# A minibinder against an Acinetobacter fimbrial chaperone

The target was a fimbrial biogenesis chaperone from Acinetobacter, possibly a single domain of it. All structures and binding outcomes described here were computed, and none was measured.

Target sequence: MAGTRVIFPAEVTDKTIQLTNKGLQPFFVQMWVSDQIENSSNSQKSDFVVNPQFFKMSGNSGQAVRLFYSSNKALPKDRESLYYLNFKQIPALEKDKSDQNKLVLVVTSKFKILYRPKTIVAKVEDLPKNLSYTISSDQVSSFITIDNPTGYYANLTQIFFDLSSKTMEVKDVDMVPPFSSKKFNLGKKINKNTLSNISVTYINDYGAYLKYQIKEKP

Starting binder sequence: MKAKAYFNEDGDLVIKFEDTDKEITVPFDEDNYPGSAPVDNIKVEIEYLPDKGYIVYVHFLLY

In silico complex, binder last:
């Protein structure tokens, strides 16, 4: 599968995804869509289905799967809705080893599905221009709050700031949902006057990492 | 059993058990898996079967 996300236009009913196994190891593959990152959830149902859900992939092979929006639920037309495509790879053939330590690696990869209505007001290319920040503090720490006034998920991976002359990186950065703000702990109390050059790294529709200097909220 | 995972300098998957200071290094061939190794959000669960050994469940949240 190329890239790390699926952009699903709200105007279509399905989308074909091409999967490729570039390695030599064969797998049984299980796929499903979930509406949360979710751990030990009992239900893995969502408004999307993928077909086929279970198949074998040989080494150096490909498989086309179709992702369908199969619900009559009216999703918001002013914003993206987020789902996850799960891709579980179970080793299909393993050579029997002696009774020594056997180790089986079962990997599940979780891709974001962004259900995107064309009626979202701004263009997705303008997302980073609309982001802004504020600085706040309590008695223990300072915080950067990123404001996302757009109907798109702001897929942030890093936040940087200059403290006097040194560039610092914010810990535990996560995406900012549409029409929301998200607060990030700087780990210590910081004098606002020594902060400058707030920038973010985000992922665009094509999986590219881009950096953008954001402005303080007026 | 809970564990944390990261990729070392050689590109191998390192699994660190949260209950102990033990680590296991697992050779990892990225050609068998989609995309590049994630930078974060690696969740690991480990199951030990007395007659079969370890099953390591790895969850990659791709950006």
């Amino acid at each position: 599968m190329a890239g790390t996300r699926v952009i699903f236009p709200a105007e279509v009913t399905d989308k074909t995804i091409q999967l490729t196994n570039k390695g030599l190891q064969p797998f049984f593959v299980q796929m499903w869509v979930s509406d949360q990152i979710e751990n030990s959830s009992n239900s893995q149902k969502s408004d999307f289905v993928v077909n086929p859900q279970f198949f074998k992939m040989s080494g150096n092979s490909g498989q086309a799967v179709r992702l369908f929006y199969s619900s009559n639920k009216a999703l918001p037309k002013d914003r993206e809705s987020l789902y996850y495509l799960n891709f579980k790879q179970i080793p299909a053939l393993e050579k029997d080893k002696s009774d020594q330590n056997k180790l089986v690696l079962v990997v599940t990869s979780k891709f974001k599905i962004l259900y995107r209505p064309k009626t979202i007001v701004a263009k997705v290319e303008d997302l980073p221009k609309n982001l802004s920040y504020t600085i706040s503090s309590d008695q223990v720490s300072s915080f950067i709050t990123i404001d996302n006034p757009t109907g798109y998920y702001a897929n942030l991976t890093q936040i940087f700031f200059d403290l006097s002359s040194k560039t610092m990186e914010v810990k535990d950065v996560d995406m900012v949902p549409p029409f929301s703000s998200k607060k990030f702990n700087l780990g210590k109390k910081i004098n606002k006057n020594t902060l400058s050059n707030i920038s973010v790294t985000y992922i665009n529709d094509y999986g590219a990492y881009l950096k953008y200097q954001i402005k303080e909220k007026p | 059993m809970k564990a944390k995972a990261y990729f070392n300098e050689d590109g191998d998957l390192v699994i660190k058990f949260e209950d102990t200071d033990k680590e296991i290094t697992v050779p990892f061939d990225e050609d068998n898996y989609p995309g590049s190794a994630p930078v974060d959000n690696i969740k690991v669960e480990i199951e030990y079967l007395p007659d079969k050994g370890y099953i390591v469940y790895v969850h990659f949240l791709l950006y």

The 63-residue binder laid its fifth strand alongside target residues 102–110, pairing through the backbones of Tyr54, Val56, Val58 and Phe60. Its side chains covered the target's Leu103, Leu105 and Val107. A binder loop, Asp31–Pro34, reached target Lys22–Phe27, Phe87 and Gln89, while the binder's tail, Leu61–Tyr63, lay near target Thr4, Arg5 and Lys110. Each step altered the parent sequence, meaning the best design up to that point.

## The Tyr33 loop and neighboring strands

In step 1, Ile24Phe/Tyr33Gln/Tyr54Arg/Tyr63Phe was predicted to be very harmful. The model could not place the variant reliably. Losing the Tyr33 ring, which had rested against target Phe27, Gln89 and Val107, may have contributed, but no swap was isolated.

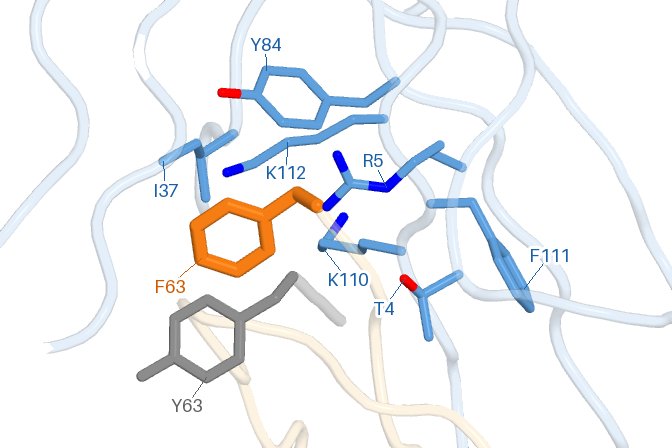
Tyr63Phe, overlaid on the parent pose near target Thr4, Arg5 and Lys112, with the old side chain gray, the new one orange and target residues blue. The close-ups each come from a single predicted structure, whose polar contacts are dashed; the discussion ignores those that don't recur across predictions.

Step 2 tried Tyr33Val alone, and predicted binding was reduced. Valine only grazed target Gln89 and Ser109, and the binder's Asp31 lost its backbone hydrogen bonds to target Lys22 and Gly23. The large ring appeared to steady the whole loop.

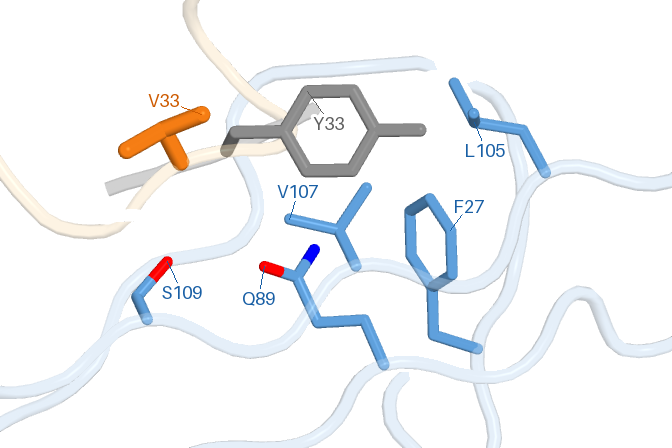
Tyr33Val beside target Phe27, Gln89 and Val107.

With Lys52Gln/Ile55Leu/Val56Met/Leu61Phe in step 3, the model made binding far less likely and found no dependable arrangement. Val56 had covered target Leu103 and Leu105, and Leu61 had met target Ile37, Tyr84 and Lys110. Larger side chains may have fitted poorly there, although the cause remained unresolved.

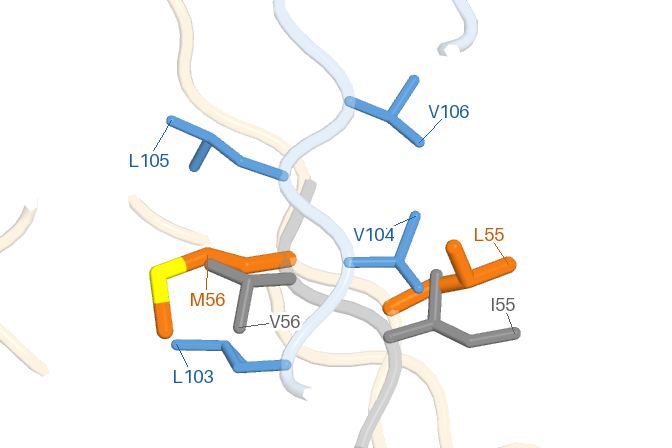
Val56Met and Ile55Leu along target Leu103–Val106.

Tyr33Ile, in step 4, was predicted to diminish binding. The binder's placement became uncertain. Like valine, isoleucine is hydrophobic and branched, so hydrophobicity alone seemed unable to replace tyrosine's reach and flat face.

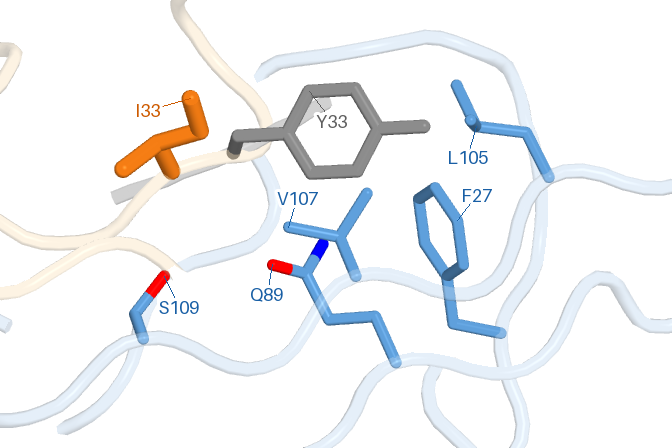
Tyr33Ile near target Phe27, Gln89 and Val107.

## The paired strand and the tail

The predicted effect of step 5, Val26Arg/Phe28Ile/Lys43Leu/Leu61Glu, was negative. Glu61 formed a salt bridge with target Lys110 but gave up leucine's contacts with target Ile37 and Tyr84. Arg26 met target Leu105 instead of Leu103, Ile28 lost its hold on Leu105, and position 43 stayed off the interface. The new charge pair apparently did not offset the losses.

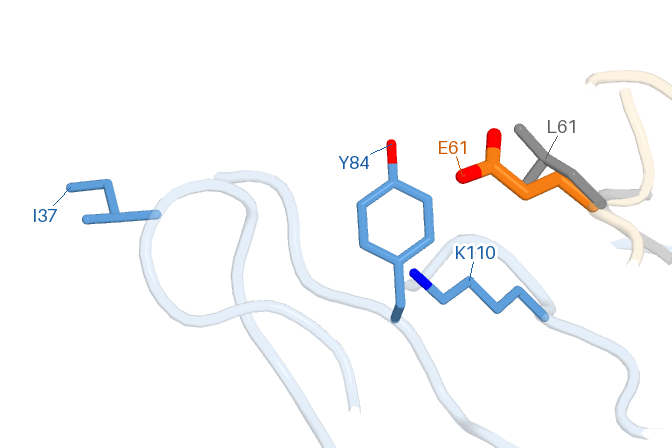
Leu61Glu among target Ile37, Tyr84 and Lys110.

Step 6, Pro38Asn/Phe60Leu, was predicted to boost binding. Pro38 had made no lasting contact, whereas Asn38 touched target Thr4 and hydrogen-bonded to target Tyr209. Leu60 preserved the contact with target Val107 and the strand pairing. The added polar contact offered a plausible explanation, though the swaps were not separated. Both entered the parent sequence.

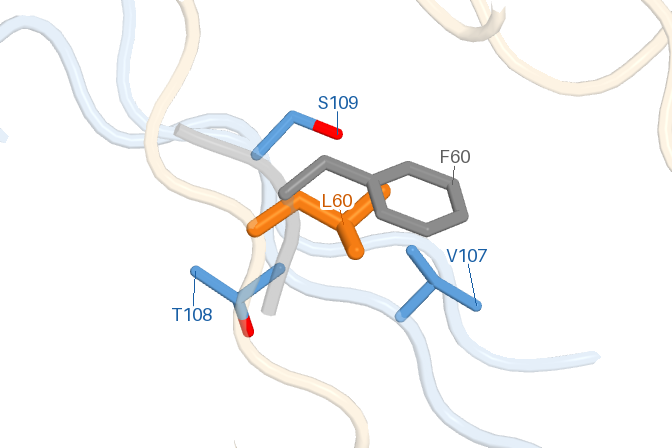
Phe60Leu beside target Val107, Thr108 and Ser109.

In step 7, Phe28Leu/Asn38Phe/Leu60His/Tyr63Val greatly reduced predicted binding. The binder shifted, positions 28 and 60 lost target Val107, and Phe38 made neither of asparagine's contacts. Val63 still met target Arg5, Thr157 and Ile203, suggesting that the damage lay mainly elsewhere.

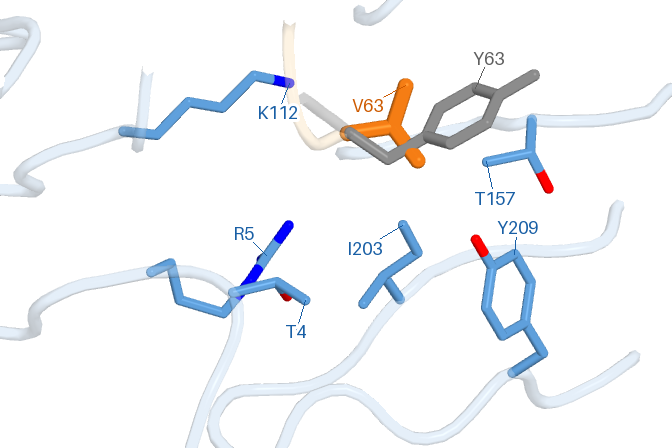
Tyr63Val near target Arg5, Thr157 and Ile203.

Leu60Pro/Leu62Gly followed in step 8, with a strongly negative predicted effect. No credible complex emerged. Proline lacks the backbone NH that position 60 probably needed for pairing with target Thr108 and Lys110. Glycine also removed a side chain that had touched target Thr4, Lys110 and Phe111.

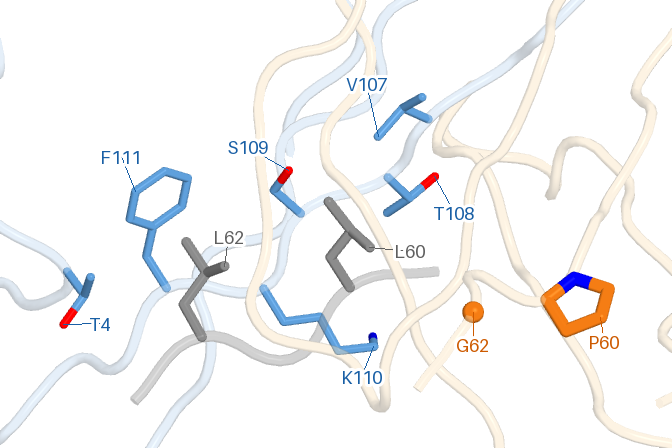
Leu62Gly and Leu60Pro, overlaid on the parent pose beside target Thr4 and Val107–Phe111.

Step 9, Leu62Pro, was predicted to be helpful. Position 62 gave up its backbone hydrogen bond to target Lys110 and nestled against that residue, Ile37 and Tyr84. Just beyond the paired strand, a rigid ring may have set the tail in a favorable direction. Pro62 was carried forward.

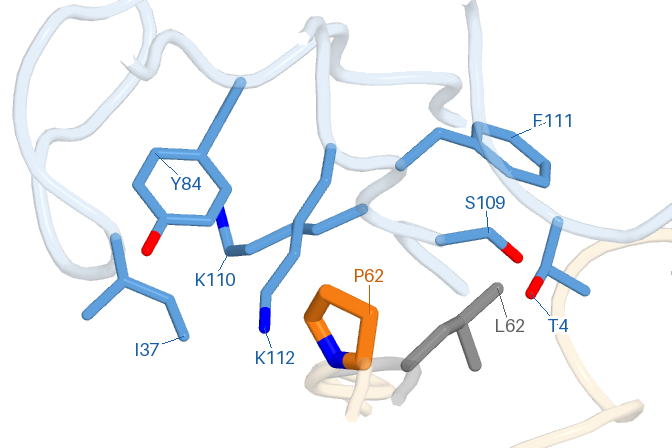
Leu62Pro near target Ile37, Tyr84 and Lys110.

## The loop and the adjoining sheet

For Gly35Leu in step 10, predicted binding fell sharply. Glycine had lightly brushed target Ser109 and Phe111. Leucine found no stable contact, the binder moved, and its Asp31 let go of target Lys22. The loop probably needed glycine's small size or backbone freedom.

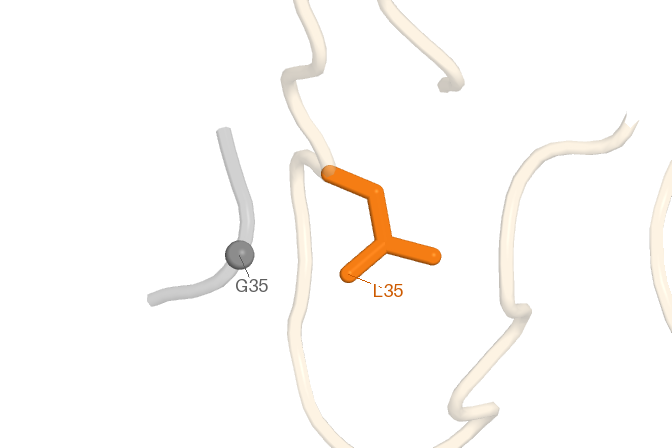
Gly35Leu, with the old binder overlaid on the new pose.

Step 11 combined Phe28Ile/Asp31Ser/Tyr33Trp/His59Tyr and was predicted to be highly harmful. In a shifted complex, Ile28 lost target Leu105, Ser31 lacked the backbone bonds to target Lys22 and Gly23, and Trp33 kept target Gln89 and Val107 but missed Phe27. Tyr59 gained contact with target Asn39 and Thr108, seemingly too little to compensate.

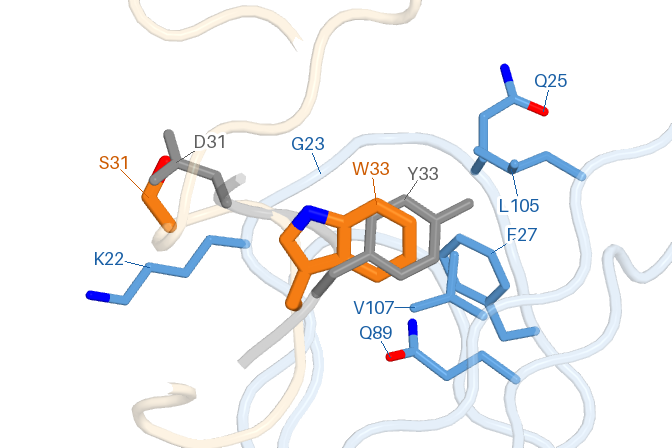
Tyr33Trp and Asp31Ser near target Lys22, Gly23, Phe27 and Gln89.

Tyr33Met/Ala37Leu/Lys52Arg/Gly53Ala, step 12, left the binder less likely to bind, by the model. The binder again moved, and neither Met33 nor Leu37 held the target. Ala53 settled against target Lys102, which Arg52 only skimmed. The result fitted a need for tyrosine at 33 without isolating it.

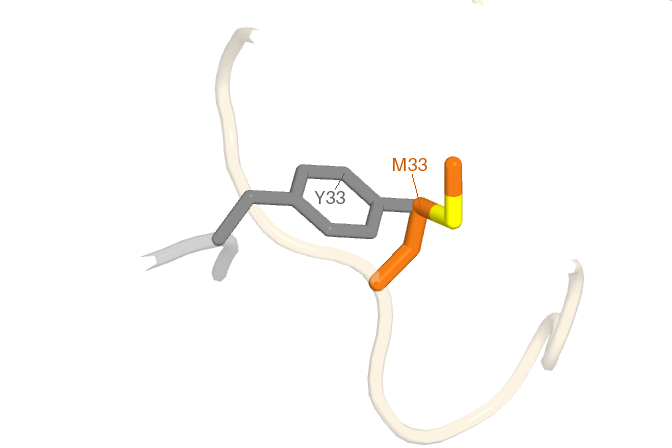
Tyr33Met, with the old binder overlaid on the new pose.

In step 13, Ile24Leu/Val26Ala/Asn32Gln/Ile46Val improved predicted binding. Leu24 and Ala26 maintained the binder's cover of target Leu103 and Leu105, and Val46 stayed off the interface. Gln32 retained target Phe27 and Gln89 but lost asparagine's hydrogen bonds to the target backbone. Elsewhere, Gly35 gained a backbone bond to target Ser109 and Pro62 reached target Phe111 and Lys112, while Asn38 lost its bond to target Tyr209. A subtle reseating may explain the gain, which could not be assigned to one swap. All four joined the parent sequence.

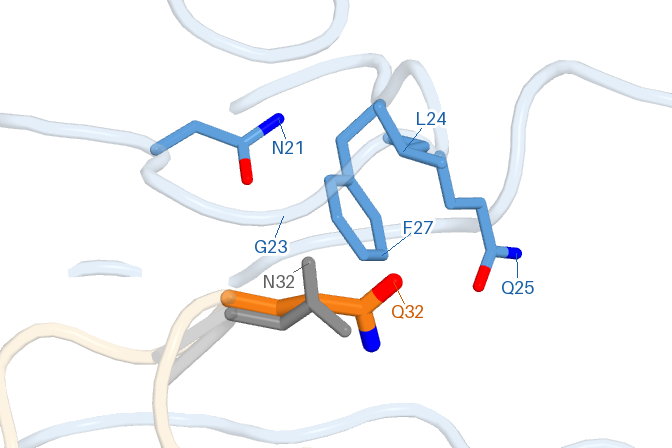
Asn32Gln beside target Gly23, Leu24, Gln25 and Phe27.

## Contacts around target Val107 and Phe111

Pro34Ala/Tyr63Phe, in step 14, was predicted to diminish binding greatly. Ala34 lost proline's contacts with target Phe87 and Phe111, and the binder slid. Phe63 kept tyrosine's contacts, which made the missing proline ring the likelier cause.

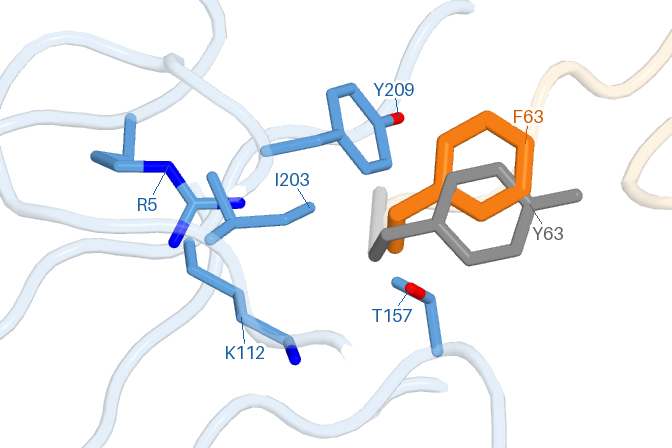
Tyr63Phe near target Arg5, Lys112, Thr157 and Ile203.

Step 15 introduced Val58His, and the predicted effect was strongly negative. The backbone bonds to target Val106 and Thr108 survived, but side-chain contact with target Val107 vanished. A bulkier, polar ring presumably suited this hydrophobic stretch poorly.

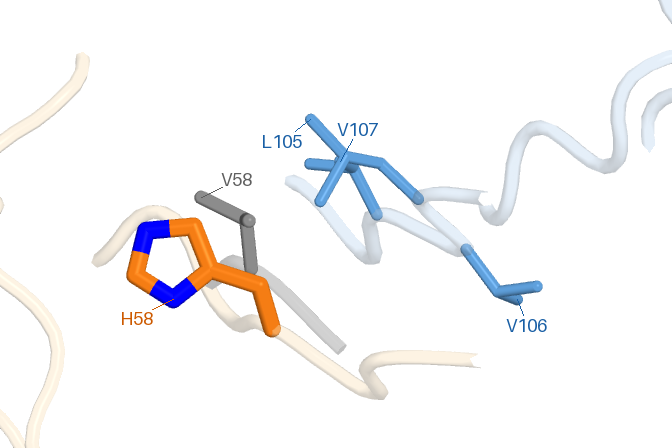
Val58His along target Leu105, Val106 and Val107.

In step 16, Ile55Gly/Val58Ile/Leu60Val/Pro62Tyr made binding much less likely, by the model. Ile58 covered target Leu105 and Val107, but Val60 lost Val107. Tyr62 restored the backbone bond to target Lys110 while abandoning Ile37 and Tyr84. Gly55, which hardly met the target, may also have loosened the strand. These effects could not be separated.

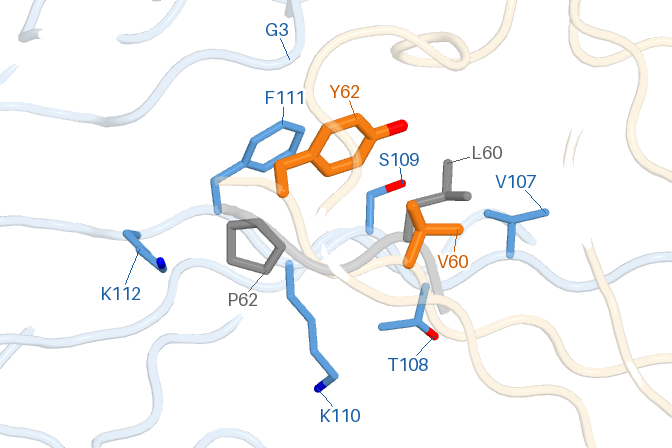
Pro62Tyr and Leu60Val beside target Gly3 and Val107–Lys112.

## The complete interface

The best design came from step 13 and was predicted to bind far better than the start, with a confidently modelled interface. It carried Ile24Leu/Val26Ala/Asn32Gln/Pro38Asn/Ile46Val/Phe60Leu/Leu62Pro.

Final binder sequence: MKAKAYFNEDGDLVIKFEDTDKELTAPFDEDQYPGSANVDNIKVEVEYLPDKGYIVYVHLLPY

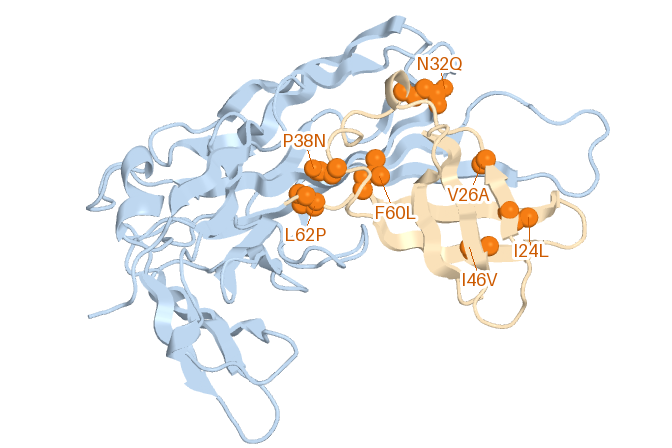
The final complex, with the target pale blue, the binder pale orange and side chains that differ from the start shown as orange spheres.

The predictions favored a binder strand paired with target residues 102–110 through positions 54, 56, 58 and 60. Aliphatic side chains, namely Val56, Val58 and Leu60 supported by Leu13, Leu24 and Ala26, suited the target's Leu103, Leu105 and Val107. In the binder loop, the model preferred Tyr33 against target Phe27 and Gln89, Pro34 against target Phe87 and Phe111, and glycine at 35. In the tail, it favored Leu61 and Pro62 around target Ile37 and Lys110, while position 63 kept its main contacts with several different side chains.

The clearest swaps to avoid, by these predictions, were valine or isoleucine at 33, leucine at 35 and histidine at 58. Proline within the paired strand, removal of Pro34 and a charge at 61 also appeared unfavorable, though each was seen only alongside other swaps.